# Variants of a minibinder against Bacillus subtilis YjbI

The target was YjbI, a group 2 truncated hemoglobin from Bacillus subtilis.

Target sequence: MGQSFNAPYEAIGEELLSQLVDTFYERVASHPLLKPIFPSDLTETARKQKQFLTQYLGGPPLYTEEHGHPMLRARHLPFPITNERADAWLSCMKDAMDHVGLEGEIREFLFGRLELTARHMVNQTEAEDRSS

Starting binder sequence: GPLSKEVLRKKYKRKDLEKLAETDDVFKAILSDRVELEGILNLFEPDDEITVTAYIEDGYVTYVLSYEGRSFIFPGDVKLPDELLEKLYELGRQ

Here is the predicted structure of the unmutated complex.
Amino acid sequence: MGQSFNAPYEAIGEELLSQLVDTFYERVASHPLLKPIFPSDLTETARKQKQFLTQYLGGPPLYTEEHGHPMLRARHLPFPITNERADAWLSCMKDAMDHVGLEGEIREFLFGRLELTARHMVNQTEAEDRSS
Amino acid sequence: GPLSKEVLRKKYKRKDLEKLAETDDVFKAILSDRVELEGILNLFEPDDEITVTAYIEDGYVTYVLSYEGRSFIFPGDVKLPDELLEKLYELGRQ
Repeated sequence: MGQSFNAPYEAIGEELLSQLVDTFYERVASHPLLKPIFPSDLTETARKQKQFLTQYLGGPPLYTEEHGHPMLRARHLPFPITNERADAWLSCMKDAMDHVGLEGEIREFLFGRLELTARHMVNQTEAEDRSS
Repeated sequence: GPLSKEVLRKKYKRKDLEKLAETDDVFKAILSDRVELEGILNLFEPDDEITVTAYIEDGYVTYVLSYEGRSFIFPGDVKLPDELLEKLYELGRQ
């Protein structure tokens, strides 16, 4: 007999997640460390991010069904993922979470995972830079 | 760019996947971020059957966990040495 399962995605829901992503990219669009490394038109970027976070939180597999796994492309970026850029990204996300009123356990889960992901990305970039 | 290639899609009980992550050379390598993985696996009961799907591009491997129409993407990747990569391909053919 299977047991019931509640993914973190069910706690946030599609509407709040969409608002979070839109609010996040409003901040990215004006952040001096992030604006230069993102496309000038963020429409497709935001659409992909909504799919990613849906799947990141245990929702339907919207991202990988259309795009494949996102992190395989990080090694092809024209710029390094630095701690400063990761911090800026996380700050924009935190500010967006504050703005839309995302709080409690779902906030802690999402932001905690994003911090680990961001540091993983920085570490991969630094390791590649040290290799010859 | 081109989509990554799916090289594994198999079900494991949560408890067995935890053991594989500690004892199996392939799983130790691809499931290397134990803090993030542990946080996700704690959402499941020990006997829940989770599907592991692994993707490969240029020797780099990533994975997704799925359960009853839900999925959890793990954004990290790892470069596998050729020996482990061959074992992963063999596992996927079983």

Every structure and binding outcome described here was predicted by computation, and none was measured.

(1) The first variant introduced E57V into strand 2 of the starting binder, the initial incumbent. The glutamate had only grazed target R75. The variant ranked far worse and could not be placed reliably on the target. So light a contact did not explain the loss, although a negative charge near the arginine may have mattered.

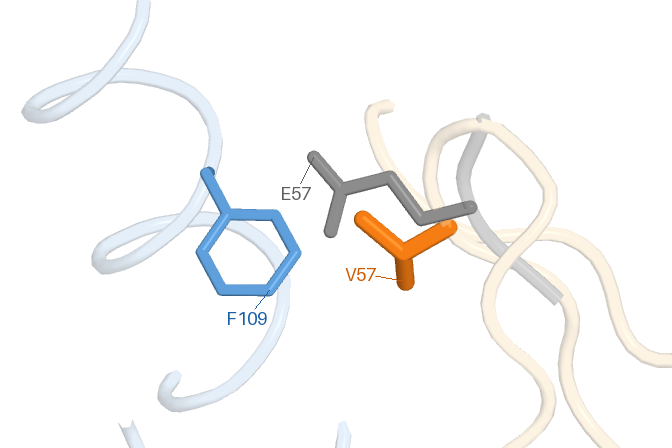
Close-up of E57V and target F109, with the previous binder superposed on the new pose (old side chain gray, new one orange, target residues blue). Here and below, any dashes link polar atoms that lie close in one sampled model; the text goes by what most predictions agree on, which may be fewer bonds.

(2) Y67N in strand 3 was combined with S71Q and I73V in strand 4. Binder Y67 had rested on target F5, while S71 had hydrogen-bonded to target Q55 and paired with the backbone of G58 and G59. Binder I73 had nestled among target F52, Q55, Y56, H69 and P70. The result was a far poorer predicted binder, with no dependable binding mode. Disturbing the close fit of strand 4 was a plausible cause, but no single change could be blamed.

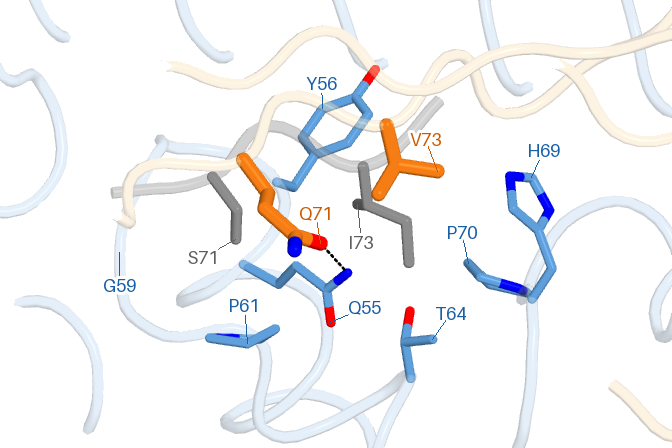
I73V and S71Q with target Q55, Y56, G59, P61, T64, H69 and P70.

(3) Y55N replaced a strand 2 tyrosine that had brushed target T64. This variant ranked better and became the incumbent. N55 made no lasting target contact, but binder S71 now reached target P61, and binder D77 reached target M71. Removing a bulky, little-used ring may have let neighboring parts of the interface settle closer.

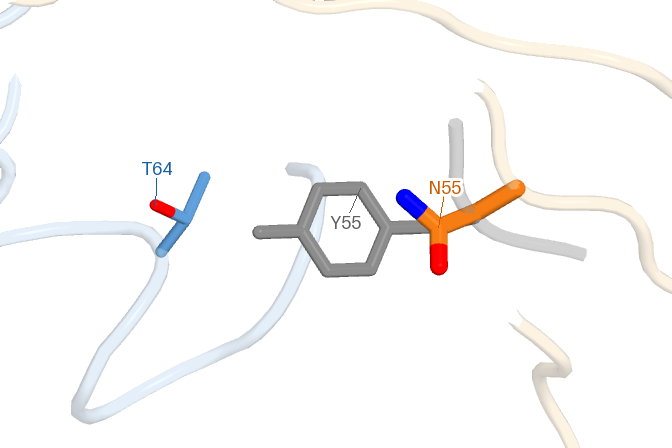
Y55N with target T64.

(4) In strand 3, Y60W enlarged an aromatic residue that had lain against target R75. The ranking was essentially unchanged, and the incumbent stayed. The tryptophan lay on target R73 and A74 instead. Elsewhere, binder N55 gained a hydrogen bond to target H69 while binder T62 lost contact with that histidine, suggesting that gains and losses roughly cancelled.

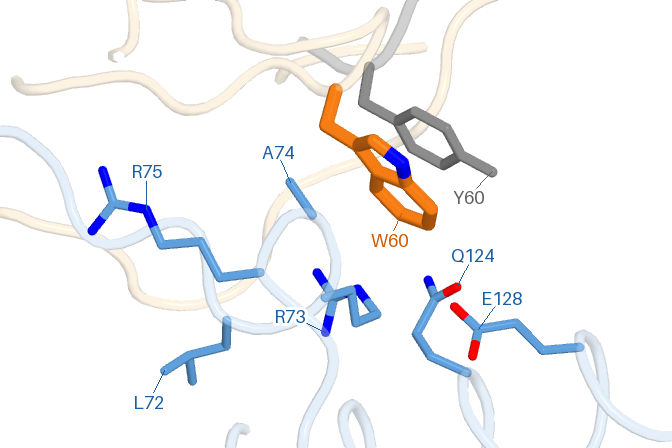
Y60W with target L72, R73, A74, R75, Q124 and E128.

(5) F44L altered the loop after helix 3, where the phenylalanine had contacted target F5. The variant ranked far worse, and its position on the target was uncertain. Leucine is hydrophobic but lacks a flat aromatic face, which may have been needed to hold F5 or to support the binder residues around it.

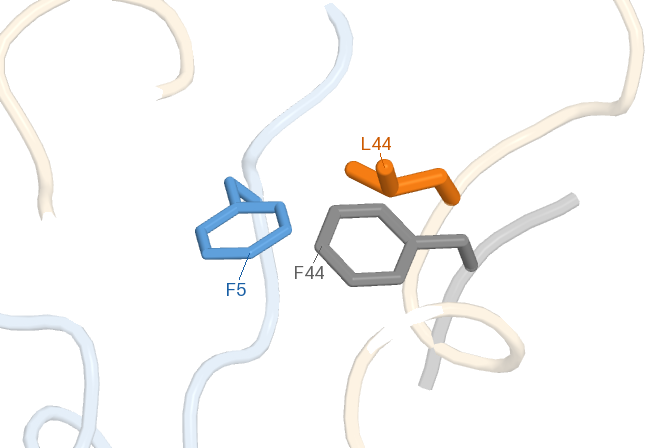
F44L with target F5.

(6) L43R put a charged side chain in helix 3, in place of a leucine that had touched target F5 and P8. Predicted binding was much poorer, and no well-defined complex emerged. These nonpolar partners probably offered nothing to offset the cost of stripping water from an arginine.

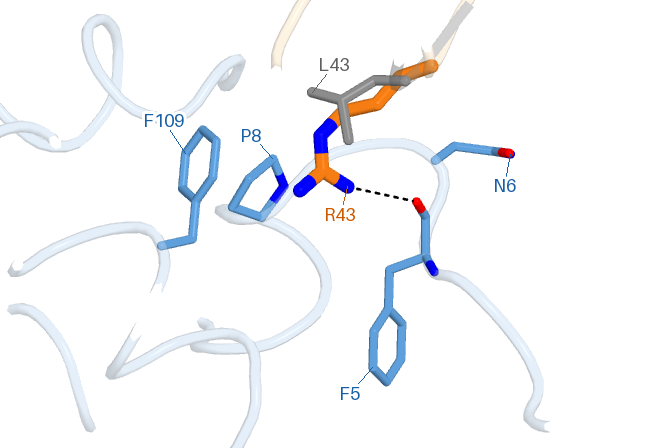
L43R with target F5, N6, P8 and F109.

(7) This variant combined Y60I in strand 3 with the loop changes E68V and F74Q. Binder Y60 had leaned on target R75, E68 had skimmed target F5, and the backbone of F74 had hydrogen-bonded to target H69. It ranked far worse, without a reliable docking arrangement. The F74 ring may have braced the loop following strand 4, but the effects of the three changes could not be separated.

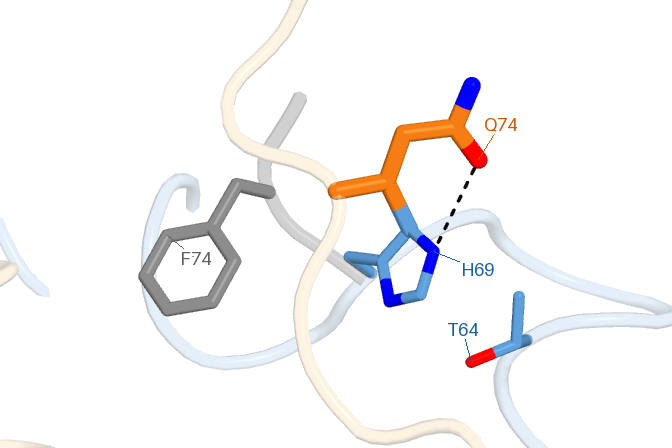
F74Q with target T64 and H69, the previous binder overlaid on the new pose.

(8) R70H replaced a strand 4 arginine that had formed a salt bridge with target E10, contacted F5 and G58, and hydrogen-bonded to the F5 backbone. The variant was a better predicted binder and took over as incumbent. The histidine sat against target F5 and A7 and bonded to the G58 backbone, while binder E36 and N55 gained hydrogen bonds to target T117 and H69, respectively. A compact ring fitted against these loops was apparently worth more than the salt bridge.

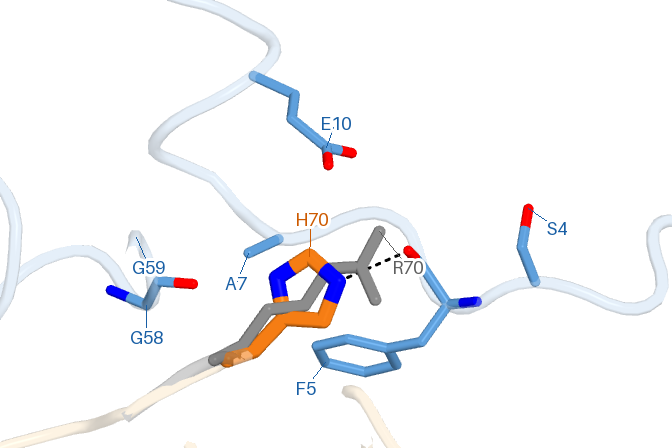
R70H with target S4, F5, A7, E10, G58 and G59.

(9) D77Y changed a loop aspartate that had touched target M71 and R73 and hydrogen-bonded to the backbone of L72, R73 and A74. The variant ranked far worse and had no trustworthy placement. Those three target residues begin a helix, where exposed backbone NH groups suit a small carboxylate. A bulky, neutral tyrosine probably could not cap the helix in the same way.

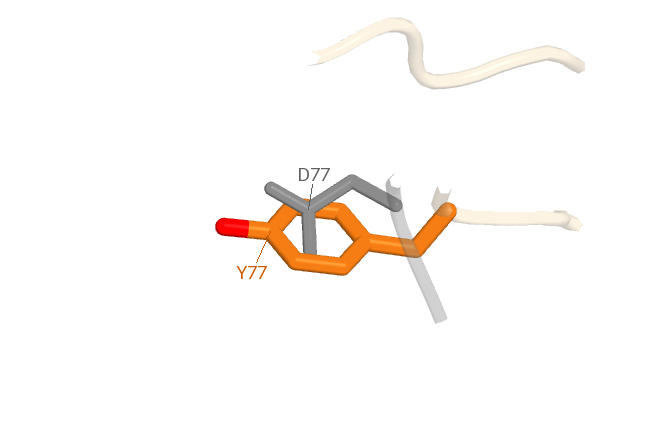
D77Y, with the previous binder superposed on the new pose.

(10) N55Y restored the original strand 2 tyrosine, removing an asparagine that had contacted and hydrogen-bonded to target H69. The reversion ranked worse, so N55 was kept. Tyrosine still touched H69 but made no hydrogen bond to it, and binder E57 lost its contacts with target A74 and R75. In this setting, the smaller amide seemed to seat the strand better.

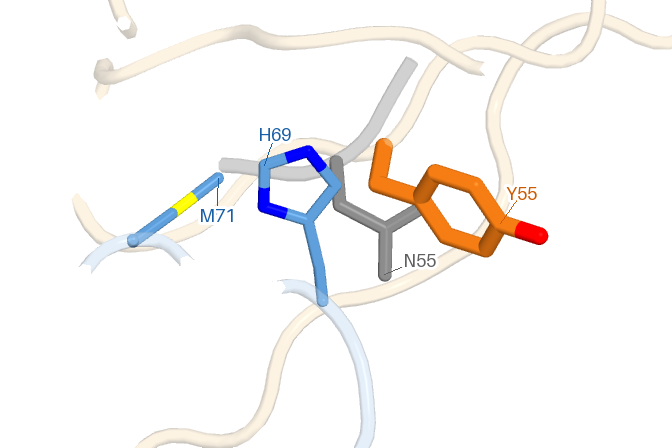
N55Y with target H69 and M71.

(11) K11R in strand 1, V64F in strand 3 and the loop change P75A were made together. Binder K11 had no persistent target contact, V64 had touched target H69, and P75 had fitted among target F52, Y56, P70, L72 and T117. The combination was a poorer predicted binder. R11 stayed off the interface, F64 only grazed target Q55 and T64, and A75 kept just T117. Binder N55 also lost its hold on target H69. Crowding by phenylalanine or reduced packing by alanine could have contributed, but neither was isolated.

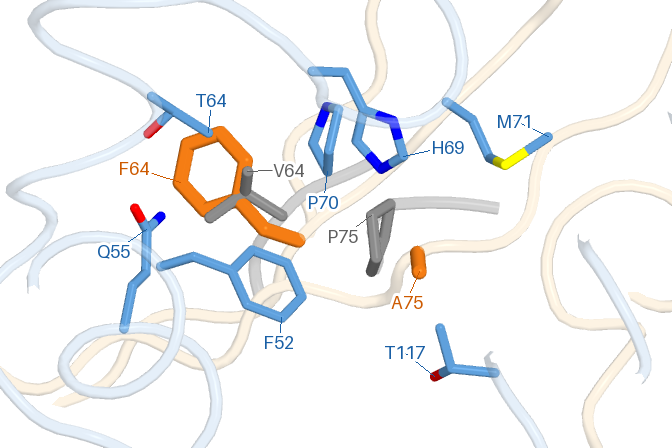
P75A and V64F with target F52, Q55, T64, H69, P70, M71 and T117.

(12) D77R reversed the charge of the loop residue that had bonded to the backbone of target L72, R73 and A74. It ranked far worse, and no convincing complex was predicted. Arginine donates hydrogen bonds where aspartate accepts them. Together with D77Y, this suggested that the start of the target helix called for a short, negatively charged acceptor.

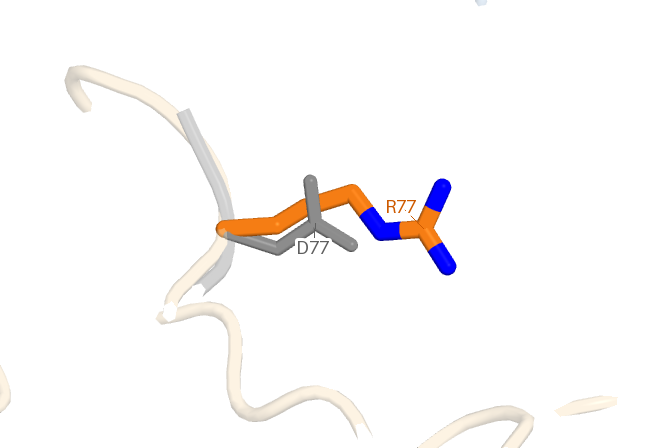
D77R, with the previous binder overlaid on the new pose.

(13) L3K, near the binder's N-terminus, accompanied Y60W and T62G in strand 3. L3 had no regular target partner, Y60 had touched target R73 and A74 and hydrogen-bonded to E128, and T62 had rested on target H69 and M71. The variant ranked better, and all three changes entered the incumbent. K3 reached target H67 and G68, W60 retained R73 and A74, and G62 made only glancing contacts. The backbones of binder Y63 and F74 gained hydrogen bonds to target H69, while N55 lost its own. Since Y60W alone had been neutral earlier, the gain more likely came from the lysine's reach, the room left by glycine, or the combination.

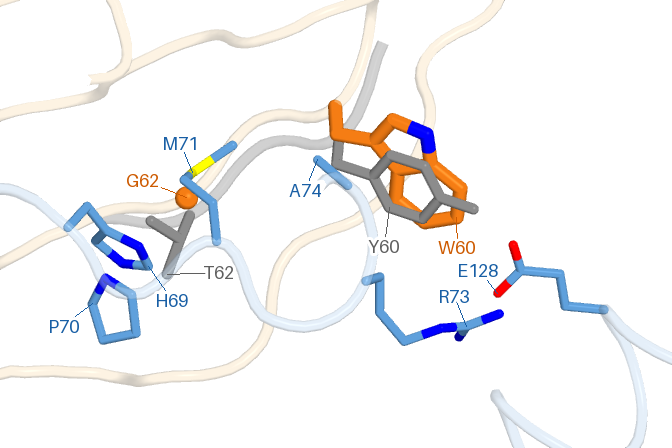
Y60W and T62G with target H69, P70, M71, R73, A74 and E128.

(14) G39S and I40V in helix 3 were combined with P75A. Binder G39 had brushed target F109, I40 had contacted target F109 and R113, and P75 had lain on target F52 and Y56. The variant ranked about level with the incumbent and was not adopted. S39 remained marginal, V40 kept only R113, and A75 met target L72 and T117. Alanine apparently found adequate alternative packing, making P75A alone a less likely explanation for variant 11.

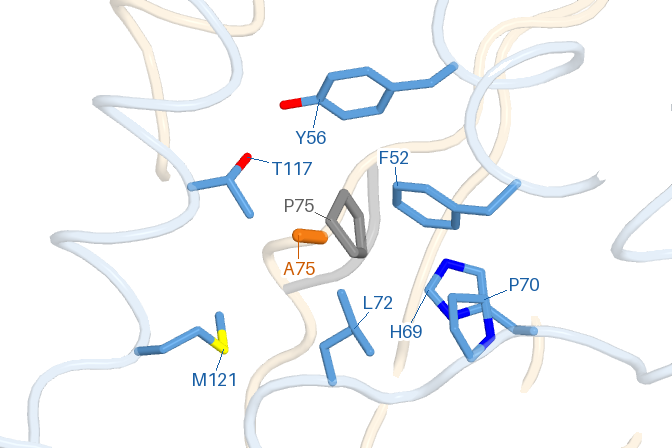
P75A with target F52, Y56, H69, P70, L72, T117 and M121.

(15) W60F shrank the strand 3 ring that had covered target R73 and A74. Predicted binding was about the same, and W60 was retained. Phenylalanine touched the same two residues, suggesting that an aromatic surface sufficed and that the larger indole added little.

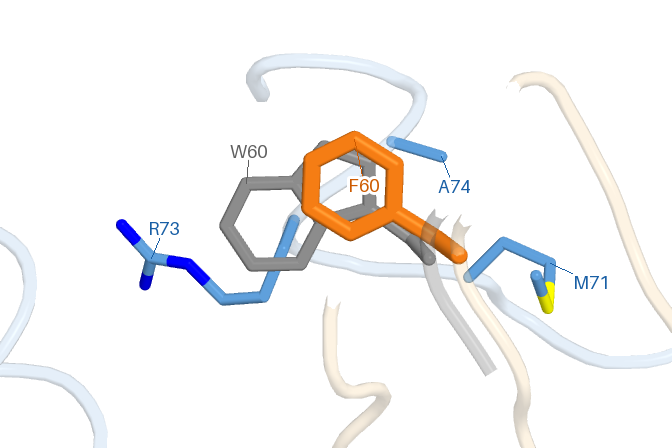
W60F with target M71, R73 and A74.

(16) I40S placed a small polar residue in helix 3, where isoleucine had pressed against target F109 and R113. The ranking hardly moved, leaving the incumbent in place. Serine hydrogen-bonded to R113, while binder E36 lost its salt bridge to that arginine but gained a bond to it through its backbone. The new polar contacts may have compensated for the lost hydrophobic packing.

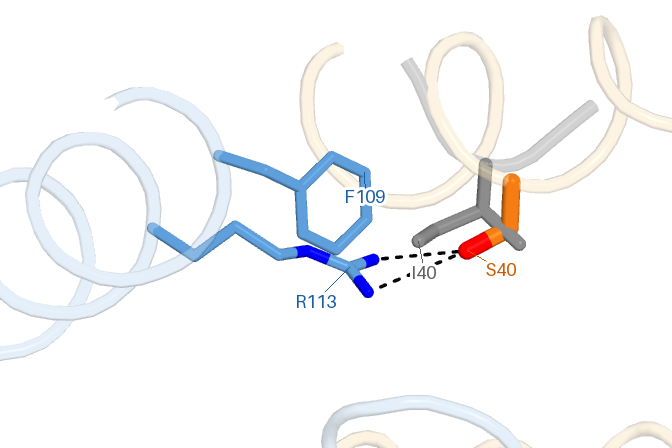
I40S with target F109 and R113.

(17) G39S and P75A were next joined by N55Y. Binder G39 and N55 had only skimmed target F109 and M71, respectively, while P75 had contacted target F52 and Y56. This was a comparable predicted binder and was not carried forward. S39 stayed peripheral, Y55 lay against target T64 and H69, and A75 touched target F52 and L72. Unlike in variant 10, N55 had no hydrogen bond to lose, and G62 may have left more room for the ring, although the accompanying changes could have masked a cost.

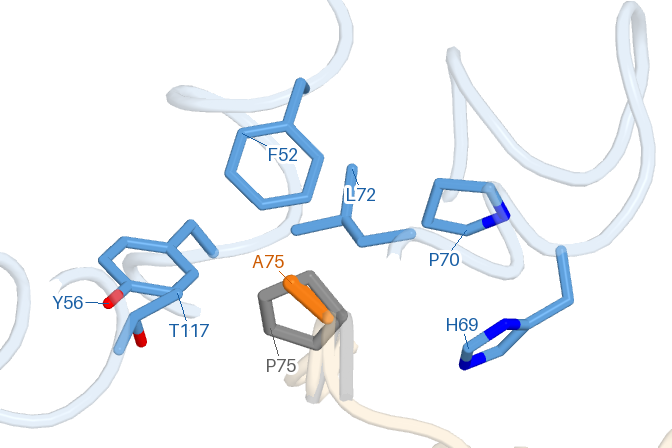
P75A with target F52, Y56, H69, P70, L72 and T117.

(18) Y63K replaced a strand 3 tyrosine of the binder whose backbone had hydrogen-bonded to target H69. The variant ranked far worse. That bond survived, although binder I40 lost contact with target F109 and R113. Given the tolerance of I40S, these contacts did not readily explain the drop. The tyrosine ring may instead have supported the binder's own fold.

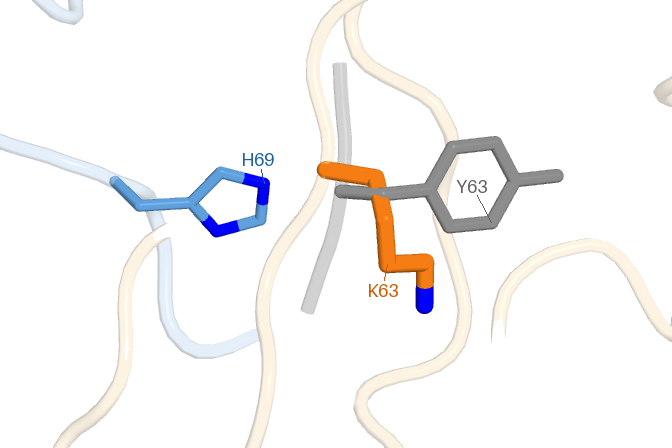
Binder change Y63K with target H69.

(19) The loop changes P2E and E68Y came with I56L in strand 2. Binder P2 and E68 had made no sustained target contact, and I56 had lightly touched target M71. There was no appreciable difference in rank, and the incumbent stood. Both loop positions stayed clear of the target and L56 still only grazed M71, which probably explained the small effect.

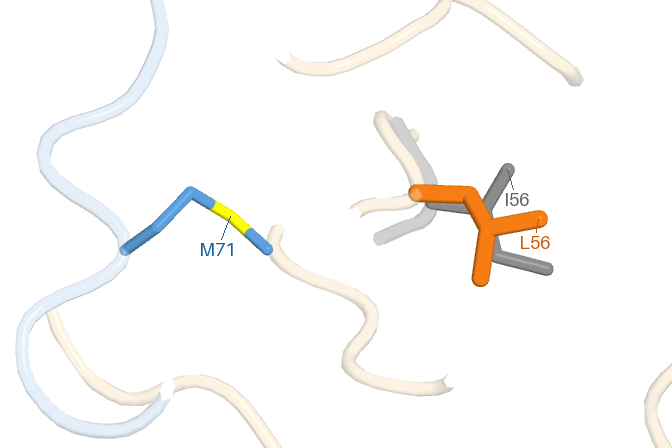
I56L with target M71.

The best design overall was variant 13, which carried L3K, Y55N, Y60W, T62G and R70H. It ranked far better than the starting binder, and its interface was predicted with confidence.

Final binder sequence: GPKSKEVLRKKYKRKDLEKLAETDDVFKAILSDRVELEGILNLFEPDDEITVTANIEDGWVGYVLSYEGHSFIFPGDVKLPDELLEKLYELGRQ

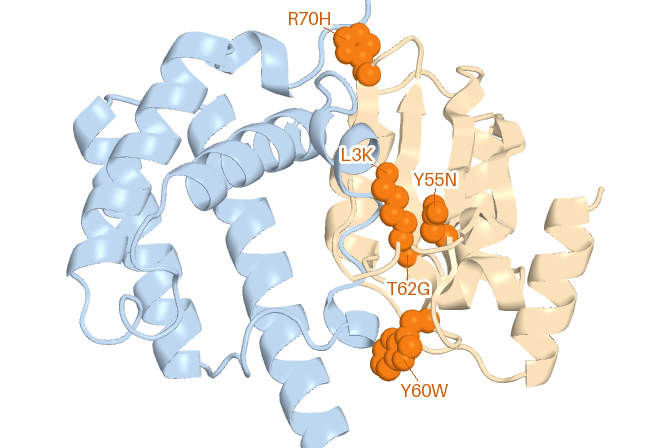
The final complex, with the target pale blue, the binder pale orange and side chains that differ from the start as orange spheres.

Taken together, the predictions favored a hydrophobic, largely aromatic cradle for target F5, built from binder L43, F44, Y67, H70 and F72, with histidine preferred over arginine at position 70. Beside it, binder S71 and I73 paired with the target backbone at G58, G59 and Q55, and the isoleucine side chain fitted against target F52 and Y56. The predictions also favored aspartate at binder position 77, facing the backbone of target L72 to A74, and glutamate at 57, which formed a salt bridge with target R75 in the final design.

Small residues at binder positions 55 and 62 and a lysine at 3 appeared to suit the target loop around H69, although the preference at 55 depended on context and the other two changes were never isolated. Binder position 60 accepted tyrosine, tryptophan or phenylalanine, position 40 tolerated serine, and alanine at 75 was tolerated in some combinations. The changes to avoid, by these predictions, were arginine at 43, leucine at 44, valine at 57, bulky or positive residues at 77, and lysine at 63, even though the tyrosine there engaged the target only through its backbone.